Reading a minibinder's interface, swap by swap

The target is a putative adenylate kinase from a Euryarchaeota archaeon.

Target sequence: MLVALTGTPGTGKSTVAAELARRGYTVVLLDRFAEEHKLISGFDAARGTKEVDVEALDRELRVPAKVGFLVAHYAHRLSVNLAIVLRCHPKVLADRLRARGWPDAKVRENVEAEAIDVITQEAVARLPFVYEIDTTSSTTEATATAALEILQGKVQGREPGRLDWSGEVLSWF

Starting binder: KSYKELIEELRKRVSKKYPDGEKLLEEFLKLYEEIGIPLGISFDRFLAWLFYAVRNMPSPEEFSFFILSFFSR

Predicted complex (target, then binder):
Amino acid sequence: MLVALTGTPGTGKSTVAAELARRGYTVVLLDRFAEEHKLISGFDAARGTKEVDVEALDRELRVPAKVGFLVAHYAHRLSVNLAIVLRCHPKVLADRLRARGWPDAKVRENVEAEAIDVITQEAVARLPFVYEIDTTSSTTEATATAALEILQGKVQGREPGRLDWSGEVLSWF
Amino acid sequence: KSYKELIEELRKRVSKKYPDGEKLLEEFLKLYEEIGIPLGISFDRFLAWLFYAVRNMPSPEEFSFFILSFFSR
């Protein structure tokens, strides 16, 4: 079973992935795999993200495990069985990205994408099983536990579309 | 801001960026009433999608594909 652990930059994918690995789960950091296999096609300066040849990555990736977590903001575009989308309130996300030293334009671009749930919408268009975890006030350990509960079928309250930050976006205009 | 004010701001942006952008906006406002409301999509979400798309989509074709993808889920 392949699980996409996805979300906008700053929602906690890397720290949750490290916690899942510490608990003994197979985790693939897709950006690292792409770098190692020369699948980085460019850099999106506006969003501050590496551009990956996702189709080629999907063809090359092999995960010899019963359960594998594929981790990237594009992981839901791979051949996965389900997606877990990490979400974060736009104001908290902005603070996290600024703490990384990201310039205002890059922060704004990613916060806007999170606020209209772009990744969730991409995932539901491709996959029959998509769930969300709100990381706004959650610890890394609690978020990792929630991800594992989803794999056990404990999905109540985690259905896509329950987190709506659109009012925050409209306040900017 | 009221919805009227937000729609006028959108109108200015689509008209500046796209050929026939005002017509494109009116088509999507009509589509929201016909499809978006029955699907349970709030008007706030729909407007947020439009603001994002006009900023980030370089062509009316890409704008349209982006918005339609949200309706199709």

Every structure here is computed, and every verdict on binding is drawn from those modelled interfaces rather than from measurement.

Is swapping the binder's aspartate 44 to glutamate and alanine 48 to serine predicted to strengthen or weaken binding? Prediction: neither; it stays about the same. Both lie in the binder's third helix and keep their partners, position 44 against the target's Leu170 and position 48 against its Ser166 and Val169. Such modest changes seem to fit, and the starting design remains the baseline.

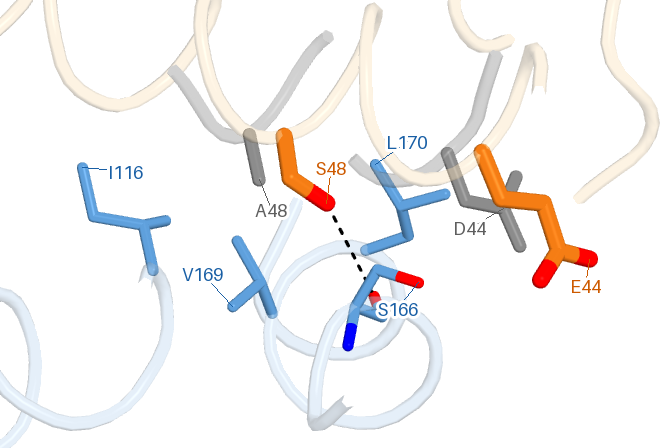
Aspartate 44 to glutamate and alanine 48 to serine near the target's Ser166, Val169 and Leu170, with old side chains gray, new ones orange and target residues blue. Only one of the repeated predictions is pictured each time, with dashes for its possible hydrogen bonds; the text counts only contacts that most of the models share.

Does binding rise after swapping arginine 45 to tryptophan and alanine 48 to lysine? Prediction: no, it falls. The candidate cannot be placed reliably on the target, so its contacts are unknown. Tryptophan cannot reproduce Arg45's salt bridge to the target's Asp117, and lysine may be too long for the space alanine occupies. Neither swap is kept.

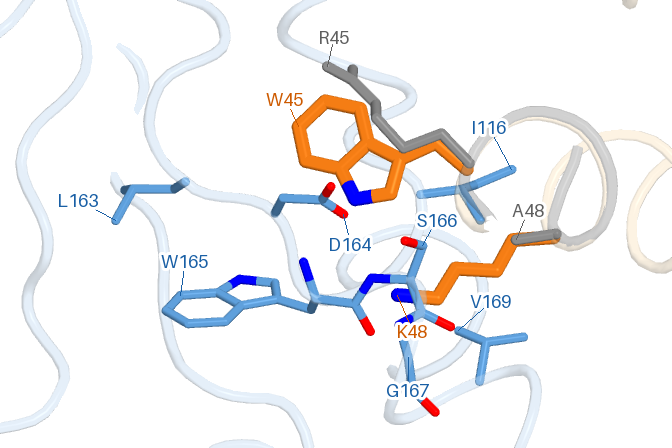
Arginine 45 to tryptophan and alanine 48 to lysine, overlaid on the baseline's pose near the target's Asp164, Ser166 and Val169.

Does swapping phenylalanine 51 to tyrosine and asparagine 56 to arginine reduce binding? Prediction: no, it increases it. In the third helix, Asn56 only grazes the target's Glu109 and Glu112, whereas the longer, positive arginine forms salt bridges with both. Tyr51 keeps the contact with the target's Phe173 but loses Leu170. The charge pairing is the likelier benefit, though the swaps are not tested apart. Both enter the baseline.

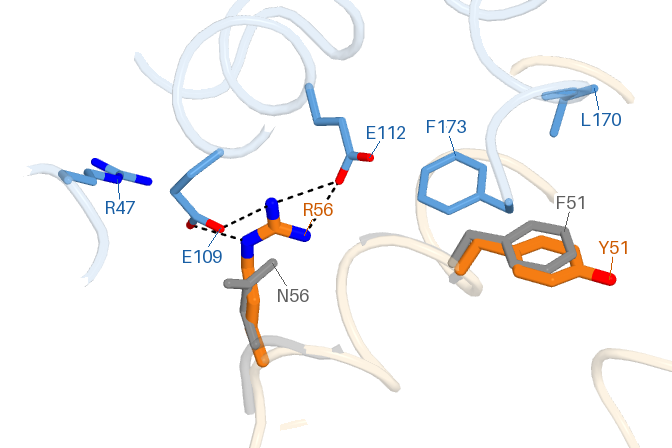
Phenylalanine 51 to tyrosine and asparagine 56 to arginine, with the target's Glu109, Glu112, Leu170 and Phe173.

Is tyrosine 52 to isoleucine expected to strengthen or weaken binding? Prediction: it strengthens it greatly. Tyr52, also in the third helix, hydrogen-bonds to the target's Arg47 and lies against its Glu112, Ala113, Ile116 and Val118. Isoleucine retains only Glu112 and Ile116 from that set, but adds the target's Val169, Trp172 and Phe173. A compact, branched side chain apparently suits this hydrophobic cluster well enough to outweigh a lost hydrogen bond. The binder's Arg45 also gains a hydrogen bond to the target's Leu163 backbone. Ile52 joins the baseline.

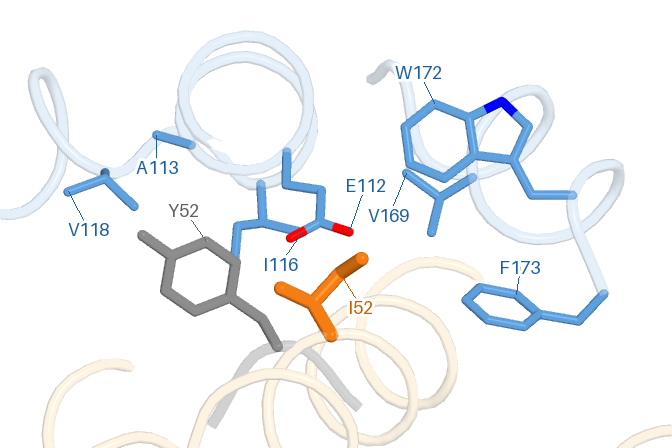
Tyrosine 52 to isoleucine among the target's Glu112, Ile116, Val169, Trp172 and Phe173.

Does binding rise after swapping lysine 16 to glutamate and arginine 55 to lysine? Prediction: no, it stays roughly flat. Position 16, in the first helix, has no lasting contact with the target either way. Lys55, in the third, no longer reaches the target's Phe173, but preserves the salt bridge to Glu112 and still sits near the like-charged Arg108. With the charge pattern there unchanged, a similar result makes sense. The baseline stands.

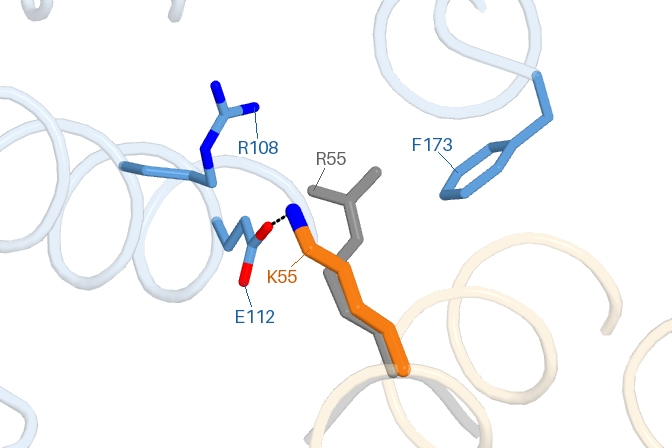
Arginine 55 to lysine beside the target's Arg108, Glu112 and Phe173.

Does swapping glutamate 9 to isoleucine and methionine 57 to tyrosine reduce binding? Prediction: no, binding holds about level. Ile9 gives the first helix a new contact with the target's Phe173, while loop position 57 remains unengaged. The binder's Leu6 and Leu10 also meet Phe173, but its Arg13 contact and Lys1 hydrogen bond to that residue disappear. Gains and losses may cancel, and neither swap is retained.

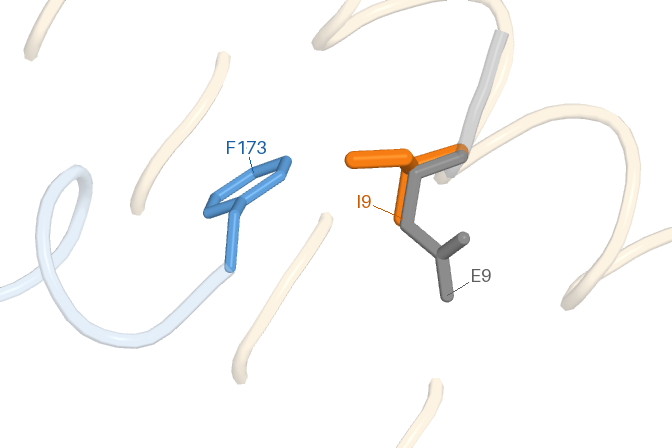
Glutamate 9 to isoleucine with the target's Phe173.

Is swapping tryptophan 49 to leucine and tyrosine 51 to isoleucine expected to strengthen or weaken binding? Prediction: it weakens it. Leu49 still meets the target's Ile116, and Ile51 adds Val169 to the Leu170 and Phe173 that tyrosine touches in the baseline. Those contacts alone do not explain the decline. Two smaller side chains may cover the surface less fully than the rings do, and the binder's Arg45 loses its links to the target's Leu163 and Asp164. The baseline is unchanged.

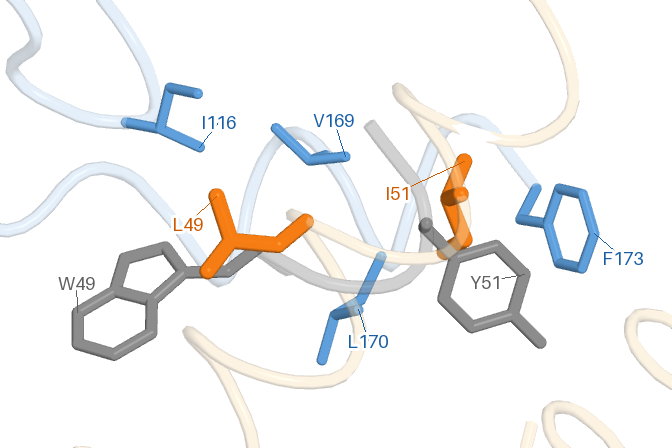
Tryptophan 49 to leucine and tyrosine 51 to isoleucine, with the target's Ile116, Val169, Leu170 and Phe173.

Does binding rise after swapping phenylalanine 66 to serine? Prediction: no, it falls. Phe66 extends from the binder's fourth helix to the target's Ile116, a contact that small, polar serine does not maintain. Again Arg45 lets go of the target's Leu163 and Asp164. The ring probably covers Ile116 and helps steady the surrounding interface, so Phe66 stays.

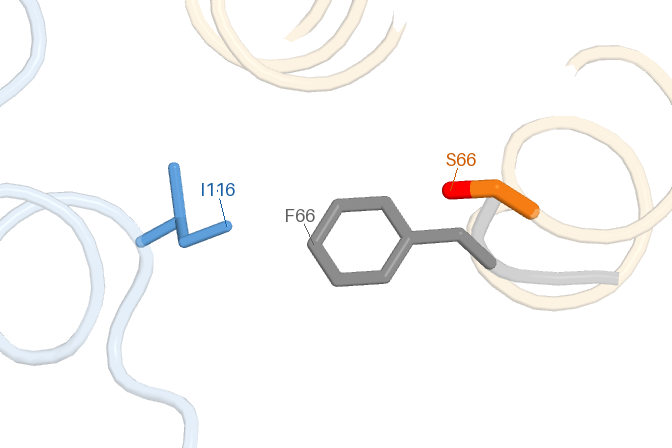
Phenylalanine 66 to serine with the target's Ile116.

Does swapping tyrosine 51 to phenylalanine and arginine 55 to lysine reduce binding? Prediction: no, it increases it. Phe51 meets the same target residues as tyrosine, Leu170 and Phe173. Lys55 keeps the bridge to the target's Glu112 and drops Phe173, while the binder's Arg56 loses its own Glu112 bridge. These contacts offer no clear reason for the gain. Since Lys55 was part of a neutral pair earlier, shedding a hydroxyl beside hydrophobic partners is a plausible but unproven cause. Both swaps go into the baseline.

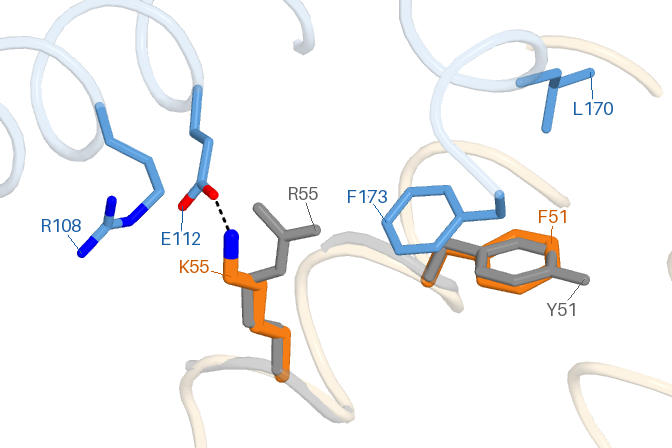
Tyrosine 51 to phenylalanine and arginine 55 to lysine, with the target's Arg108, Glu112, Leu170 and Phe173.

Is swapping arginine 13 to phenylalanine and phenylalanine 66 to valine expected to strengthen or weaken binding? Prediction: it weakens it sharply. Position 13, in the first helix, touches the target's Phe173 before and after. Val66 loses the target's Ile116, and the binder's Phe70 slips off the target's Gln121. As with serine, reach seems to matter at 66, although Phe13 may share the blame. Neither swap is kept.

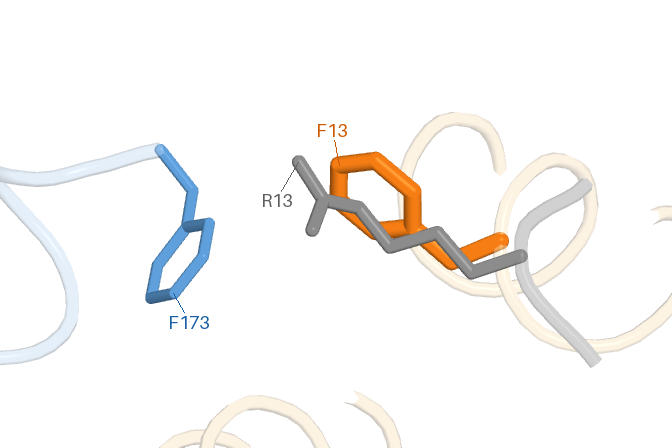
Arginine 13 to phenylalanine beside the target's Phe173.

Does binding rise after swapping arginine 13 to proline and arginine 56 to leucine? Prediction: no, it falls steeply. Pro13 loses the target's Phe173, and proline tends to disrupt helices. Leu56 escapes the like charge of the target's Arg47, but forfeits the salt bridge to Glu109 and merely brushes Glu112. Either loss could matter, and both arginines stay.

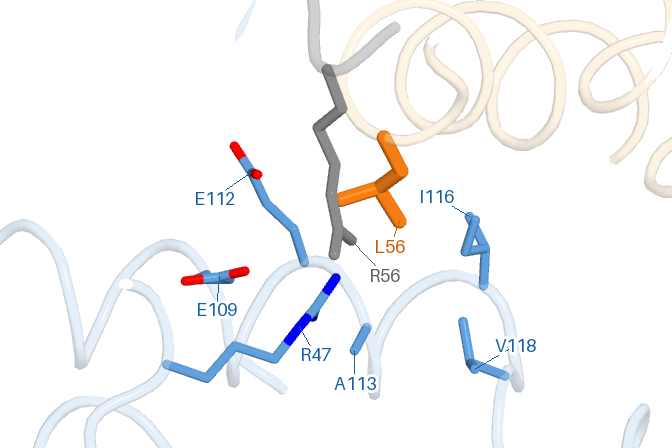
Arginine 56 to leucine near the target's Arg47, Glu109 and Glu112.

Does swapping arginine 45 to lysine and phenylalanine 70 to asparagine reduce binding? Prediction: yes, it reduces it. Lys45 still pairs with the target's Asp117, but lacks arginine's hydrogen bonds to the Gly161 and Leu163 backbone and its contact with Asp164. Arginine's branched tip can serve several partners at once, which may suit these target loops. In the fourth helix, Asn70 hardly reaches the target's Gln121, where phenylalanine rests. The candidate is set aside.

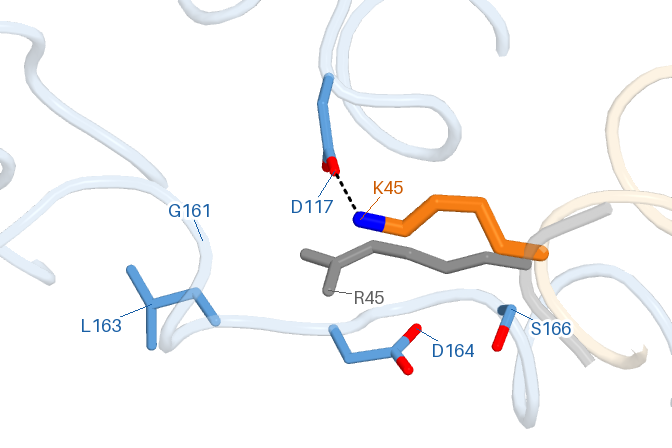
Arginine 45 to lysine with the target's Asp117, Gly161, Leu163 and Asp164.

Is swapping serine 42 to asparagine and phenylalanine 51 to valine expected to strengthen or weaken binding? Prediction: it weakens it greatly. Loop position 42 only skims the target's Asp164 in either form. Val51 keeps the target's Phe173 but trades Leu170 for Val169, and the binder's Ile52 loses Phe173. Together with the isoleucine candidate, this suggests that position 51 needs a ring's bulk, though neither test isolates it. The baseline stays.

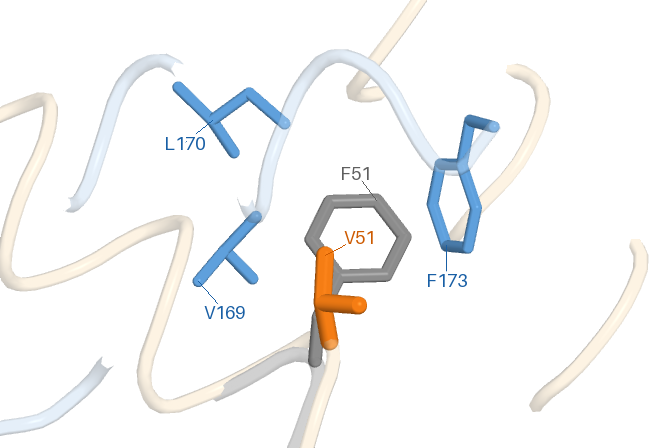
Phenylalanine 51 to valine with the target's Val169, Leu170 and Phe173.

Does binding rise after swapping leucine 6 to alanine and phenylalanine 66 to arginine? Prediction: no, it drops sharply. Ala6 gives up a faint first-helix contact with the target's Leu170. Arg66 leaves the target's Ile116 for glancing contacts with Val118, Gln121 and Glu122, and the binder's Phe70 again loses Gln121. Length without a hydrophobic face appears insufficient at 66, and trimming Leu6 could also loosen the binder's fold. Neither swap is adopted.

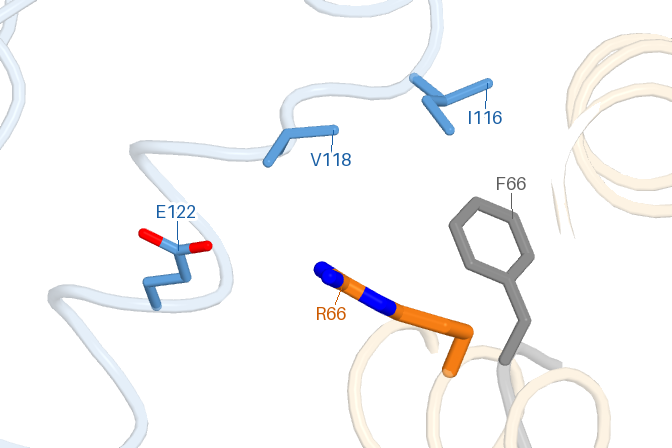
Phenylalanine 66 to arginine near the target's Ile116, Val118 and Glu122.

Does swapping arginine 13 to phenylalanine and lysine 55 to tyrosine reduce binding? Prediction: yes, by a wide margin. Phe13 maintains contact with the target's Phe173. Tyr55 replaces the like-charge encounter with the target's Arg108 with a hydrogen bond, but surrenders the Glu112 salt bridge. That may be a poor trade, though Phe13 also appears in another much weaker candidate. The baseline is retained.

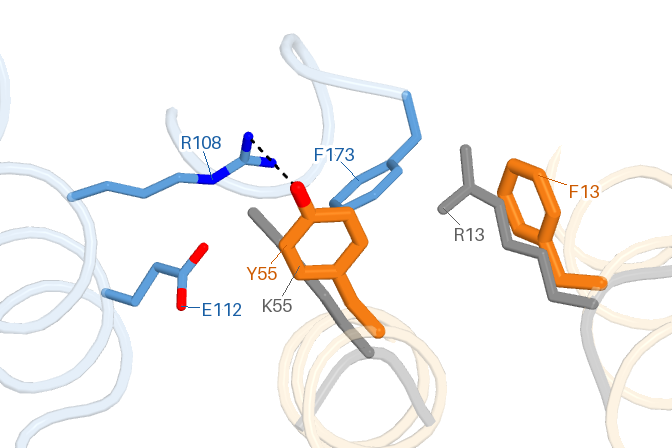
Arginine 13 to phenylalanine and lysine 55 to tyrosine, with the target's Arg108, Glu112 and Phe173.

The best design is this last baseline, predicted to bind far better than the start. It carries tyrosine 52 to isoleucine, arginine 55 to lysine and asparagine 56 to arginine, with position 51 back at phenylalanine.

Final binder: KSYKELIEELRKRVSKKYPDGEKLLEEFLKLYEEIGIPLGISFDRFLAWLFIAVKRMPSPEEFSFFILSFFSR

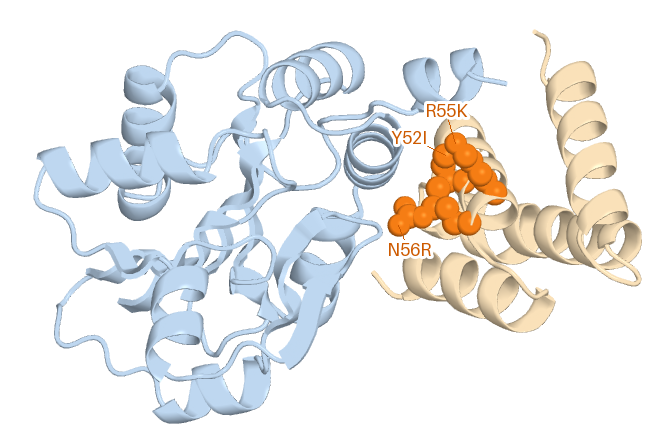
The final complex, with the target pale blue, the binder pale orange and side chains that differ from the start as orange spheres.

What, then, does this target want? The predictions favor a hydrophobic center, chiefly on the binder's third helix. The clearest evidence supports compact Ile52 against the target's Ile116, Val169, Trp172 and Phe173, and aromatic Phe66 against Ile116. Paired swaps also point to keeping the rings of the binder's Trp49, Phe51 and Phe70, and a small residue at 48.

Around that center, the predictions favor positive side chains: Arg45 for the target's Asp117 and nearby loop backbone, Lys55 for its Glu112 and Arg56 for its Glu109, with Arg13 left beside the target's Phe173. They argue against shrinking the aromatic residues, putting a charge at 66, placing proline in the first helix, or giving up a salt bridge just to escape a neighboring like charge.